Q: What is the most distinctive residue at this site on the KH-like domain of the GTPase Der, from Francisella tularensis subsp. holarctica?

A: A helical glutamate, held by hydrogen bonds from the third heavy-chain loop of an antibody Fv. Every structure and binding outcome here comes from computation rather than experiment.

Q: The target sequence is: KKITTADATRLMQLAVEAHSPPMVGKFRIKLKYAHVGGHNPPVIVIHGNQVSRLPNSYKRYLENFFREALDFRGTPIVFEFKQSE

The starting Fv is: VH: QVQLVQSGAEVKKPGASVKVSCKASGYNILAYNMHWVRQAPGQGLEWMGRIGNLLNEPKYAPRLQDRVTMTRDTSTSTVYMELSSLRSEDTAVYYCARQEHNSLDYWGQGTTVTVSS VL: DVVMTQSPLSLPVTLGQPASISCKSSQSLFLSDGRTYLNWFQQRPGQSPRRLIYWASNRASGVPDRFSGSGSGTDFTLKISRVEAEDVGVYYCMQSVQSPWTFGQGTRLEIK

Backbone model:
């Protein structure tokens, strides 16, 4: 199944709407957009501010959200988080 | 607060179709798959299929795939299940249920469909 | 299709005593993502089903801690440590490892 940048960003936005990233200290983490960065396995690249501070629990939430949304069971999805300014 | 509210009871004749609605509130229906499960009188639960979220096509149980259609209307936050060519064995309570954690976390109140001659 | 088999089908229990319900699958529900796709539901008389357990052992929000799920692969158990009057109903296991999703036959729990 092929996933466009628009689809990946829309899924990310839905995930944030359902459960937003926590603040880490005084830092406000913002996820800006997402795209496909590879295949076999699928790589989802998420760009945002302060993303290096995302708790592992939130990263797992995103992985579970995307896996359910894309109907993946047993299939790994690799997430990459990139700082944008 | 998540709520799933289904349409009212239906009485149908064999050969007819029924369309059951499931109105969701408290969340965005594009974010989660919605499943339909039915229960014949005195019987257990039977999975009928699910309508996918944003990207996934509907998926139906093989026993029903030629008679069932699931759709949604995002403007009213409503999911529909239509079952055609009704038979007496389709008499059941029909539930919508939201998918979470590869499970069904919220269930509608159920819609009784009675198929009789 | 994955066949889910529950035992017993009828379970009379004395109030305050433990109860145990078995569910066996015709194939493994464990996948390489480390998850076990086994669920438990409770259906009280006249009500919709209610989720108790997901991923074999995770208790759903709002479910009392007297309920616990265990097992792996093909062999699963739902335990109620002390049965209360409100626990009367039918309990179903369900696999979500593959389509079509399938349920066990149900176990009717009643107070004797």
């Amino acid at each position: 199944k092929k996933i466009t940048t628009a689809d990946a960003t829309r899924l990310m936005q839905l995930a944030v709407e359902a459960h937003s990233p926590p603040m880490v200290g005084k830092f406000r983490i913002k996820l800006k957009y997402a795209h496909v960065g590879g295949h076999n396995p699928p790589v989802i690249v998420i760009h945002g501010n302060q993303v290096s501070r995302l708790p592992n629990s939130y990263k797992r939430y995103l992985e579970n959200f995307f896996r359910e949304a894309l109907d993946f069971r047993g299939t790994p999805i690799v997430f990459e988080f990139k700082q944008s300014e | 607060q998540v709520q799933l509210v289904q349409s009212g009871a239906e009485v149908k004749k064999p050969g007819a179709s029924v369309k059951v609605s499931c109105k969701a509130s408290g969340y965005n229906i594009l974010a989660y798959n919605m499943h339909w499960v039915r229960q014949a009188p005195g019987q257990g639960l039977e999975w009928m299929g699910r309508i996918g979220n944003l990207l996934n096509e509907p998926k139906y149980a093989p026993r029903l795939q030629d008679r069932v259609t699931m759709t949604r209307d995002t403007s009213t936050s409503t999911v529909y299940m239509e079952l055609s060519s009704l038979r007496s064995e389709d008499t059941a309570v029909y539930y919508c249920a939201r998918q979470e954690h590869n499970s069904l976390d919220y269930w509608g109140q159920g819609t009784t469909v009675t198929v009789s001659s | 299709d994955v066949v889910m088999t529950q035992s017993p089908l009828s379970l009379p229990v004395t109030l305050g005593q433990p109860a145990s319900i078995s569910c066996k699958s015709s194939q493994s529900l464990f996948l390489s993502d480390g998850r076990t796709y086994l669920n438990w539901f409770q259906q009280r008389p006249g009500q919709s089903p209610r989720r108790l357990i997901y991923w074999a052992s995770n208790r759903a929000s709002g479910v009392p801690d007297r309920f616990s799920g265990s097992g792996s692969g093909t062999d699963f158990t739902l335990k109620i440590s002390r049965v209360e009057a409100e626990d009367v109903g039918v309990y179903y296991c369900m696999q979500s490892v593959q389509s079509p999703w399938t349920f066990g036959q149900g176990t009717r729990l009643e107070i004797k």

With residues numbered sequentially along each chain, how do the two meet?

A: That glutamate, target Glu68, bonds to heavy Gln99 and the backbones of heavy His101 and Asn102. Heavy CDR-H1 and CDR-H2 cover a hydrophobic patch of target Leu11, Leu14, Phe65 and Ala69, while heavy Arg50 and Lys59 form salt bridges with target Asp71. The light chain meets target Arg67, Arg73 and Gly74. Each trial is compared with the template, meaning the best design so far.

Q: Does heavy Ala31Gly + Asn102Asp confer improved recognition of the target?

A: Yes, predicted recognition improves, and both mutations enter the template. In CDR-H3, Asp102 keeps the backbone hydrogen bond to target Glu68 and adds a salt bridge to target Arg67, despite lying near the glutamate's like charge. In CDR-H1, Gly31 only grazes target Leu14 and Phe65, where alanine rests against both. Heavy Tyr32, light Arg35 and light Trp55 gain packing, while light Asp33 loses its hold on Arg67. Neither mutation can be credited alone.

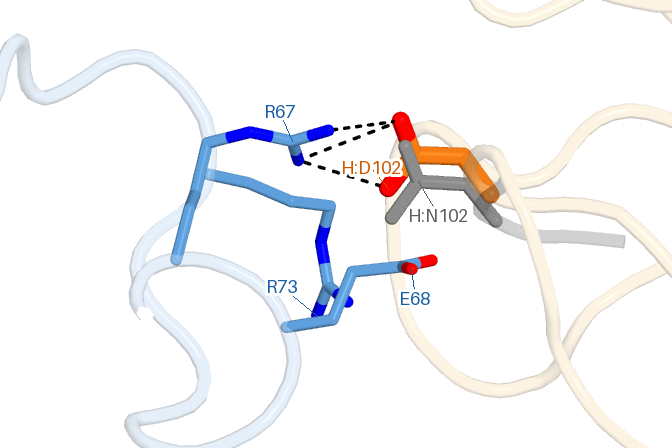
Heavy Asn102Asp beside target Arg67, Glu68 and Arg73, with the old side chain gray, the new one orange and target residues blue. Throughout, dashed lines are the polar contacts of just the one model drawn; the discussion ignores those that don't recur across predictions.

Q: How would you characterise the impact of heavy Asp102Tyr on the bound state?

A: The modelled bound state is destabilised, so Asp102 stays. Tyrosine lies against target Glu68 and Arg73 and adds hydrogen bonds to target Asp71 and the Arg67 backbone, but gives up the salt bridge. Pairing with Arg67's charge seems worth more than these extra contacts.

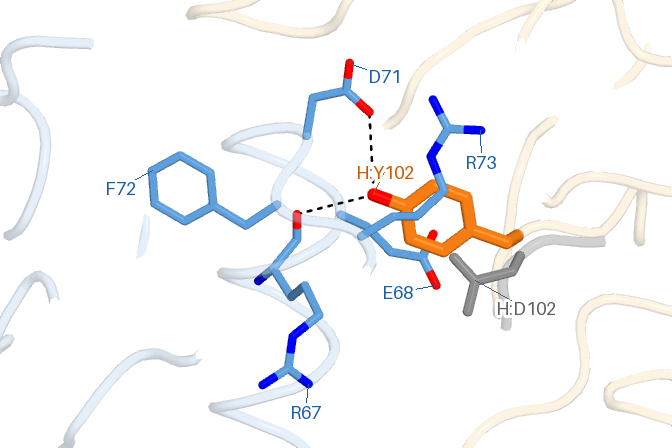
Heavy Asp102Tyr with target Arg67, Glu68, Asp71, Phe72 and Arg73.

Q: If you tried heavy Asn53Met, what outcome for binding would you anticipate?

A: A predicted improvement, and Met53 joins the template. Asparagine at this CDR-H2 position touches target Ala69, whereas methionine finds no lasting partner. Heavy Asn33 takes over from heavy Asn56 in bonding to the target Glu68 backbone, and heavy Leu54 meets target Leu11 as heavy Leu55 leaves it and target Asp7. The benefit may be indirect, through resettling of the loops.

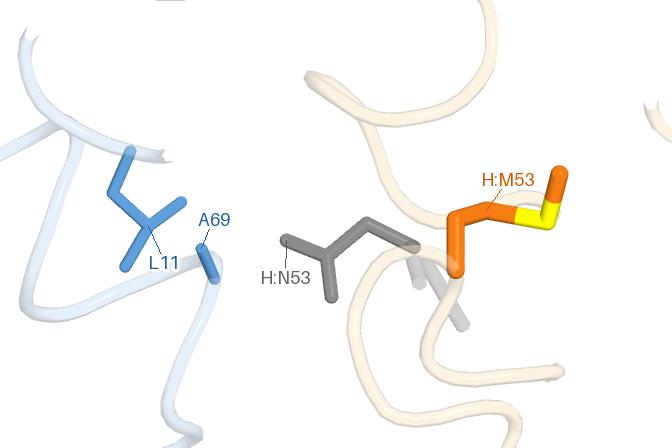
Heavy Asn53Met with target Leu11 and Ala69.

Q: Would heavy Leu54Ile be considered an affinity-maturing change?

A: No, it erodes predicted affinity. Leucine sits against target Leu11, while isoleucine leans on target Arg10 instead. Its CDR-H2 neighbours gain contacts, but heavy Tyr32 loses target Phe65. Branching closer to the backbone may fit this hydrophobic patch less well.

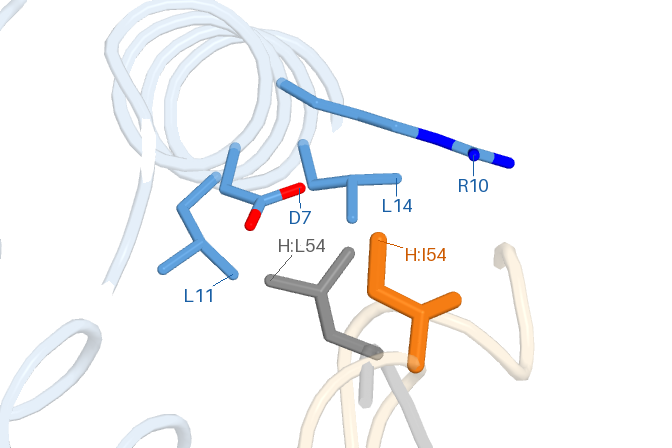
Heavy Leu54Ile with target Asp7, Arg10, Leu11 and Leu14.

Q: How does light Arg35Lys compare with the template?

A: It probably matches the template, which keeps Arg35. Either side chain at this CDR-L1 position hydrogen-bonds to target Asn64 and lies against target Arg67 despite their like charges. Lysine appears to do the same job.

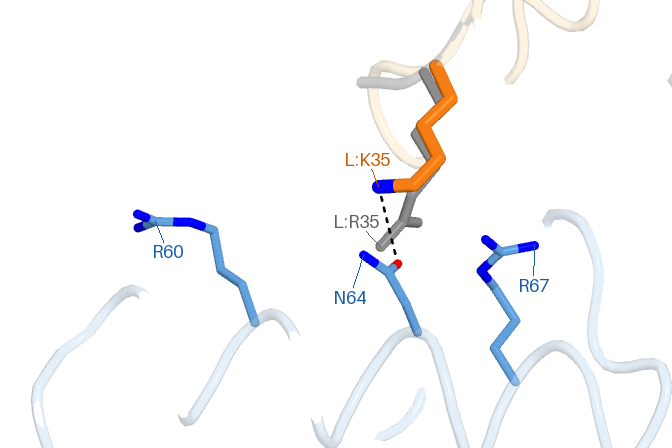
Light Arg35Lys with target Arg60, Asn64 and Arg67.

Q: Does light Val97Gln improve recognition of the target?

A: No, computed recognition is unaffected, and valine stays. In the template this CDR-L3 residue only brushes target Arg73. Glutamine bonds to it through the backbone, which needs no particular side chain, while heavy Lys59 brings a like charge near the same arginine.

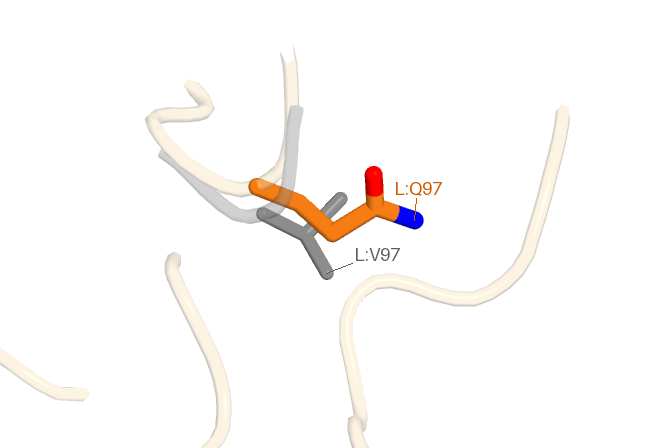
Light Val97Gln, with no target residue close enough to be drawn.

Q: What does heavy Glu100Gly do to the bound state?

A: The modelled bound state is essentially unaltered, and Glu100 remains. Both residues make only glancing contact with target Glu68, so this CDR-H3 side chain seems to contribute little.

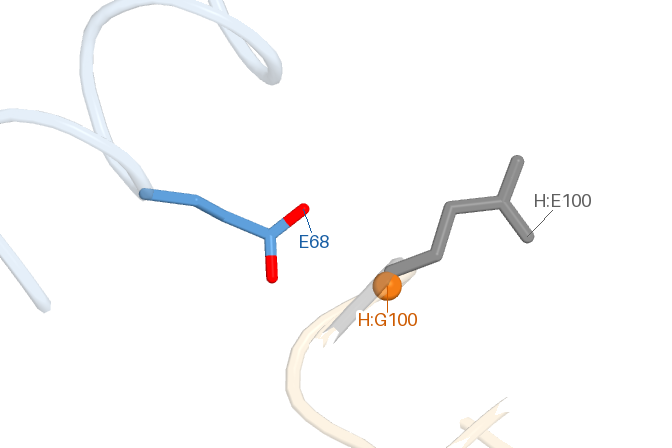
Heavy Glu100Gly with target Glu68.

Q: What would you anticipate for binding with heavy Asn28Arg?

A: A predicted decline. This CDR-H1 position trades contact with target Leu14 for packing and a salt bridge with target Glu17. Heavy Met53 and Leu55 gain contacts, but heavy Tyr32, Asn33 and Leu54 lose theirs with target Phe65, Glu68 and Leu11, respectively. The new charge pair apparently fails to repay that rearrangement.

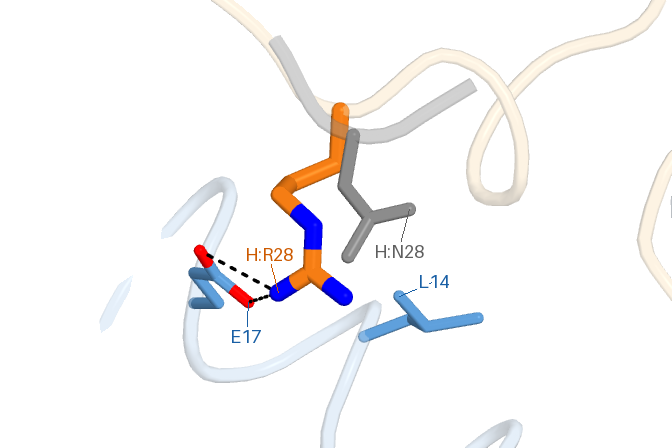
Heavy Asn28Arg with target Leu14 and Glu17.

Q: Would heavy Gly52Leu count as affinity-maturing?

A: Yes, it is predicted to mature affinity, and Leu52 is carried forward. Glycine here in CDR-H2 has no persistent contact, whereas leucine rests against target Asp71. Heavy Leu55 also reaches target Leu70, although heavy Lys59 loses its salt bridge to Asp71. Leucine plausibly fills spare room where the target helix turns into a loop.

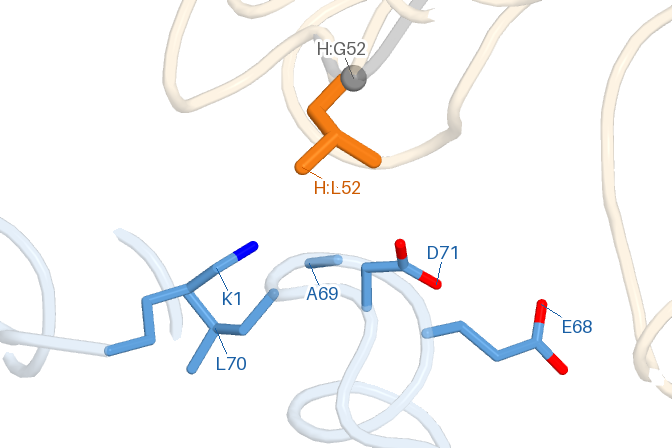
Heavy Gly52Leu with target Lys1, Glu68, Ala69, Leu70 and Asp71.

Q: How does heavy Gly31Tyr fare against the template?

A: It probably underperforms. Where glycine hardly meets the target, tyrosine covers target Leu14, Glu17 and Ala18 and hydrogen-bonds to Glu17. However, heavy Asn28, heavy Tyr32 and light Arg35 lose their packing against target Leu14, Phe65 and Arg67. Despite gains elsewhere, the ring may prop its neighbours away from the surface.

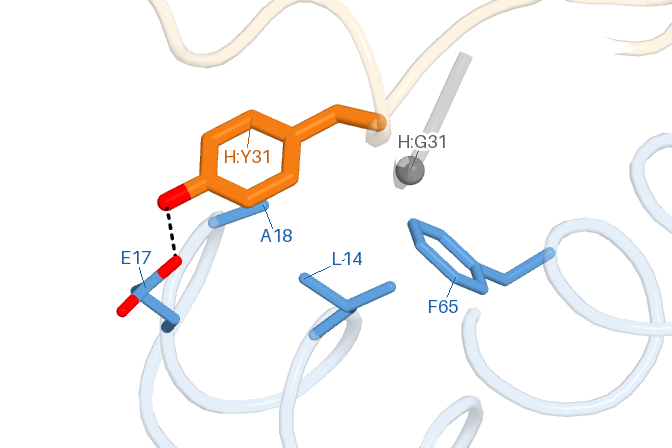
Heavy Gly31Tyr with target Leu14, Glu17, Ala18 and Phe65.

Q: Does heavy Asn33His confer improved recognition?

A: No, predicted recognition worsens. Histidine keeps this CDR-H1 residue's hydrogen bond to the target Glu68 backbone, adds another to the target Ala69 backbone and presses against both residues. Heavy Leu55 loses target Leu70, suggesting that the ring is accommodated at a cost to nearby packing.

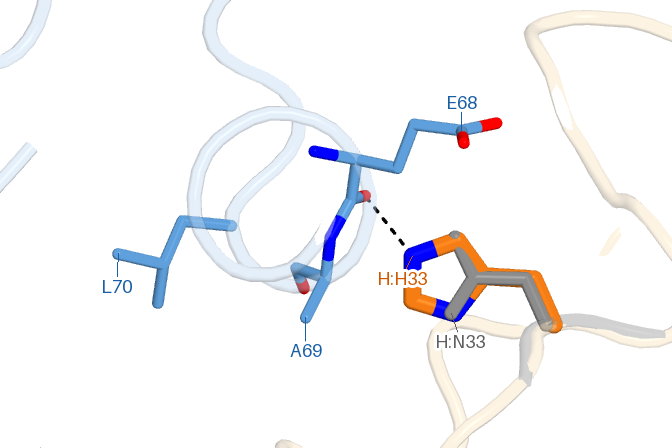
Heavy Asn33His with target Glu68, Ala69 and Leu70.

Q: How would you characterise the bound state with light Gln98Glu + Ser99Asn?

A: It is predicted to be about the same, so neither mutation is kept. Both CDR-L3 positions skim target Arg73 before and after, and Asn99 also brushes target Asp71. The new negative charge forms no salt bridge, perhaps because it is too peripheral.

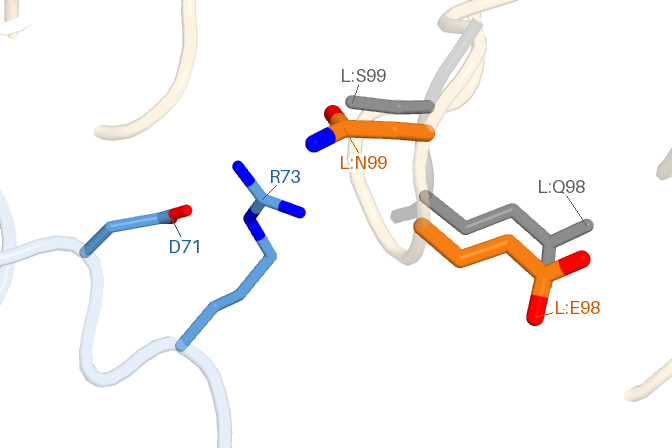
Light Gln98Glu + Ser99Asn with target Asp71 and Arg73.

Q: If you tried heavy Asn33Trp, what would you expect?

A: A large decline in predicted binding. Like histidine, tryptophan bonds to the backbone of target Ala69 as well as Glu68. Heavy Lys59 regains its salt bridge, but heavy Leu52, heavy Leu55 and light Arg35 lose packing against target Asp71, Leu70 and Arg67, and heavy Arg50 nears the like charge of target Arg73. The larger ring fares worse, which points to limited room.

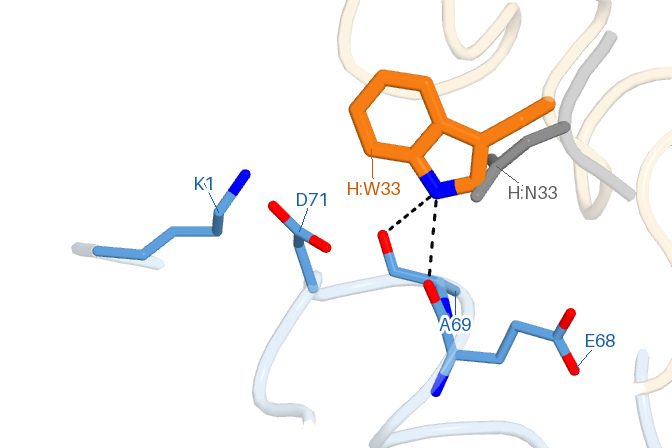
Heavy Asn33Trp with target Lys1, Glu68, Ala69 and Asp71.

Q: Would heavy Leu30Pro + Leu52Arg mature affinity?

A: No, the pair erodes computed affinity. Pro30 preserves leucine's contact with target Leu14, and Arg52 still touches target Asp71 while adding packing and a backbone bond at target Leu70. Yet heavy Tyr32 and Leu55 lose target Phe65 and Leu70, and heavy Glu57 loses its salt bridge to target Lys1. Proline's rigidity or arginine's charge could be responsible, but their effects cannot be separated.

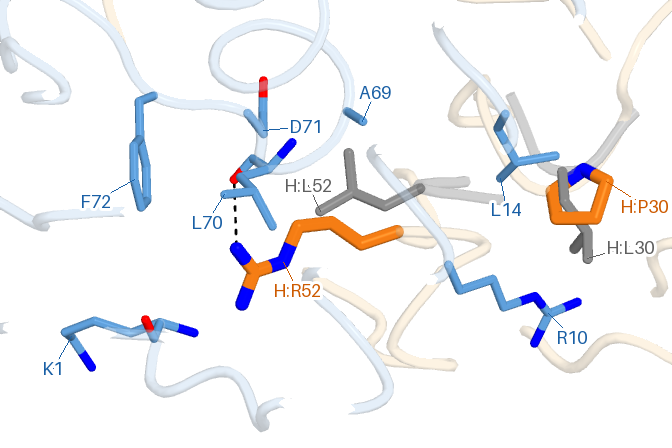
Heavy Leu30Pro + Leu52Arg with target residues including Lys1, Leu14, Leu70 and Asp71.

Q: How do you rate heavy Asn28His against the template?

A: It probably matches it, and Asn28 stays. Histidine swaps a hydrogen bond to target Glu17 for one to target Arg10 while remaining against target Leu14. Since arginine here loses Leu14 and does worse, that contact may matter more than the polar partner.

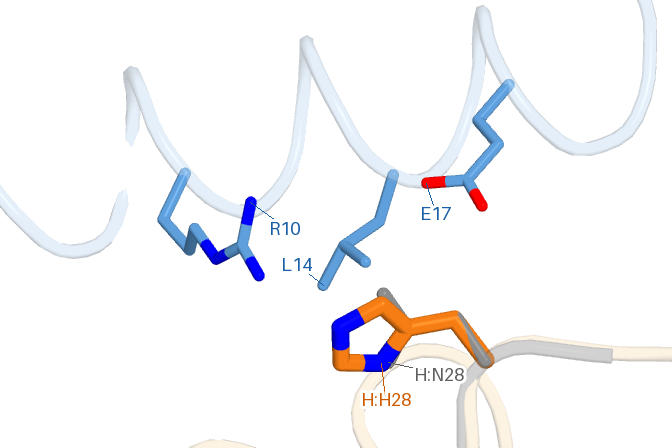
Heavy Asn28His with target Arg10, Leu14 and Glu17.

Q: Does heavy Glu100His improve recognition?

A: No, predicted recognition is unaffected, and the template stands. Histidine, like glutamate and glycine, scarcely reaches target Glu68, consistent with a position tolerant of different sizes and charges.

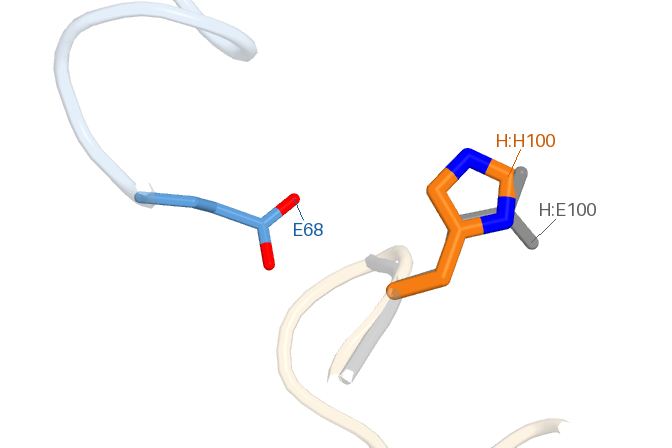
Heavy Glu100His with target Glu68.

Q: What is the impact of light Arg35Tyr on the bound state?

A: The modelled bound state is about as stable, so Arg35 remains. Tyrosine keeps the hydrogen bond to target Asn64 and the contact with target Arg67. It loses a salt bridge to target Glu63 but removes the like charge beside Arg67, while light Ser32 and Asp33 gain bonds to the target Gly74 backbone. These changes may cancel out.

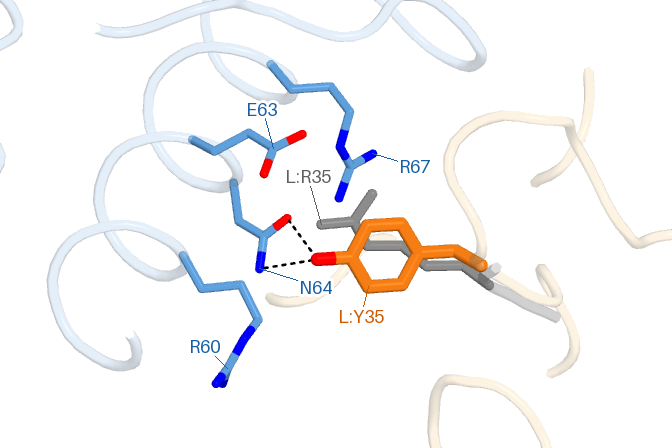
Light Arg35Tyr with target Arg60, Glu63, Asn64 and Arg67.

Q: Which design comes out best overall?

A: The one carrying heavy Ala31Gly + Gly52Leu + Asn53Met + Asn102Asp, with the light chain unchanged. It is predicted to bind far better than the start, and its interface is modelled with confidence.

Its sequence is: VH: QVQLVQSGAEVKKPGASVKVSCKASGYNILGYNMHWVRQAPGQGLEWMGRILMLLNEPKYAPRLQDRVTMTRDTSTSTVYMELSSLRSEDTAVYYCARQEHDSLDYWGQGTTVTVSS VL: DVVMTQSPLSLPVTLGQPASISCKSSQSLFLSDGRTYLNWFQQRPGQSPRRLIYWASNRASGVPDRFSGSGSGTDFTLKISRVEAEDVGVYYCMQSVQSPWTFGQGTRLEIK

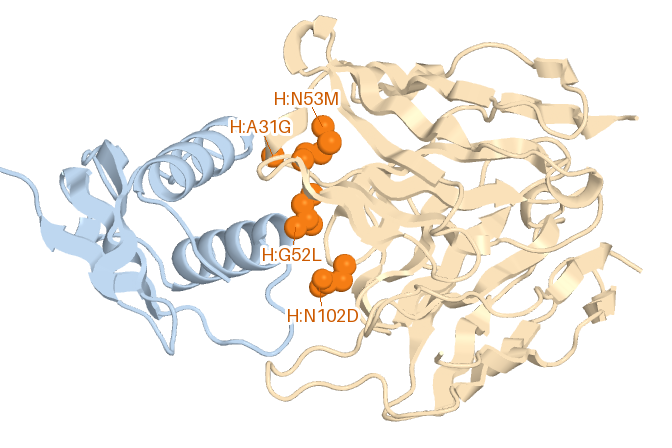
The whole final complex, with the target pale blue, the binder pale orange and side chains that differ from the start as orange spheres.

Q: What does this target want from a binder?

A: The predictions favor hydrogen bonds around target Glu68, supplied by heavy Gln99, the backbones of heavy His101 and Asp102, and a compact heavy Asn33. Around these they favor complementary charges: heavy Asp102 for target Arg67, heavy Arg50 for target Asp71 and heavy Glu57 for target Lys1.

On the hydrophobic patch, the favored arrangement puts heavy Asn28 and Leu30 on target Leu14, heavy Tyr32 on target Phe65 and heavy Leu54 on target Leu11, with a small residue at heavy position 31. Heavy Leu52 and Leu55 cover target Asp71 and Leu70, and heavy Met53 seems to help indirectly.

The light chain holds target Arg73 through Leu31, Tyr37 and the CDR-L3 backbone. Light position 35 accepts arginine, lysine or tyrosine, each able to reach target Asn64 and Arg67. Heavy position 100 and light positions 97 to 99 tolerate the mutations tried without benefit.

In the heavy chain, the predictions disfavor rings at 33, tyrosine at 31 or 102, arginine at 28, isoleucine at 54 and the Pro30 and Arg52 combination. Most of these add contacts of their own while other residues lose theirs, so a new side chain is best judged by what happens to the whole interface.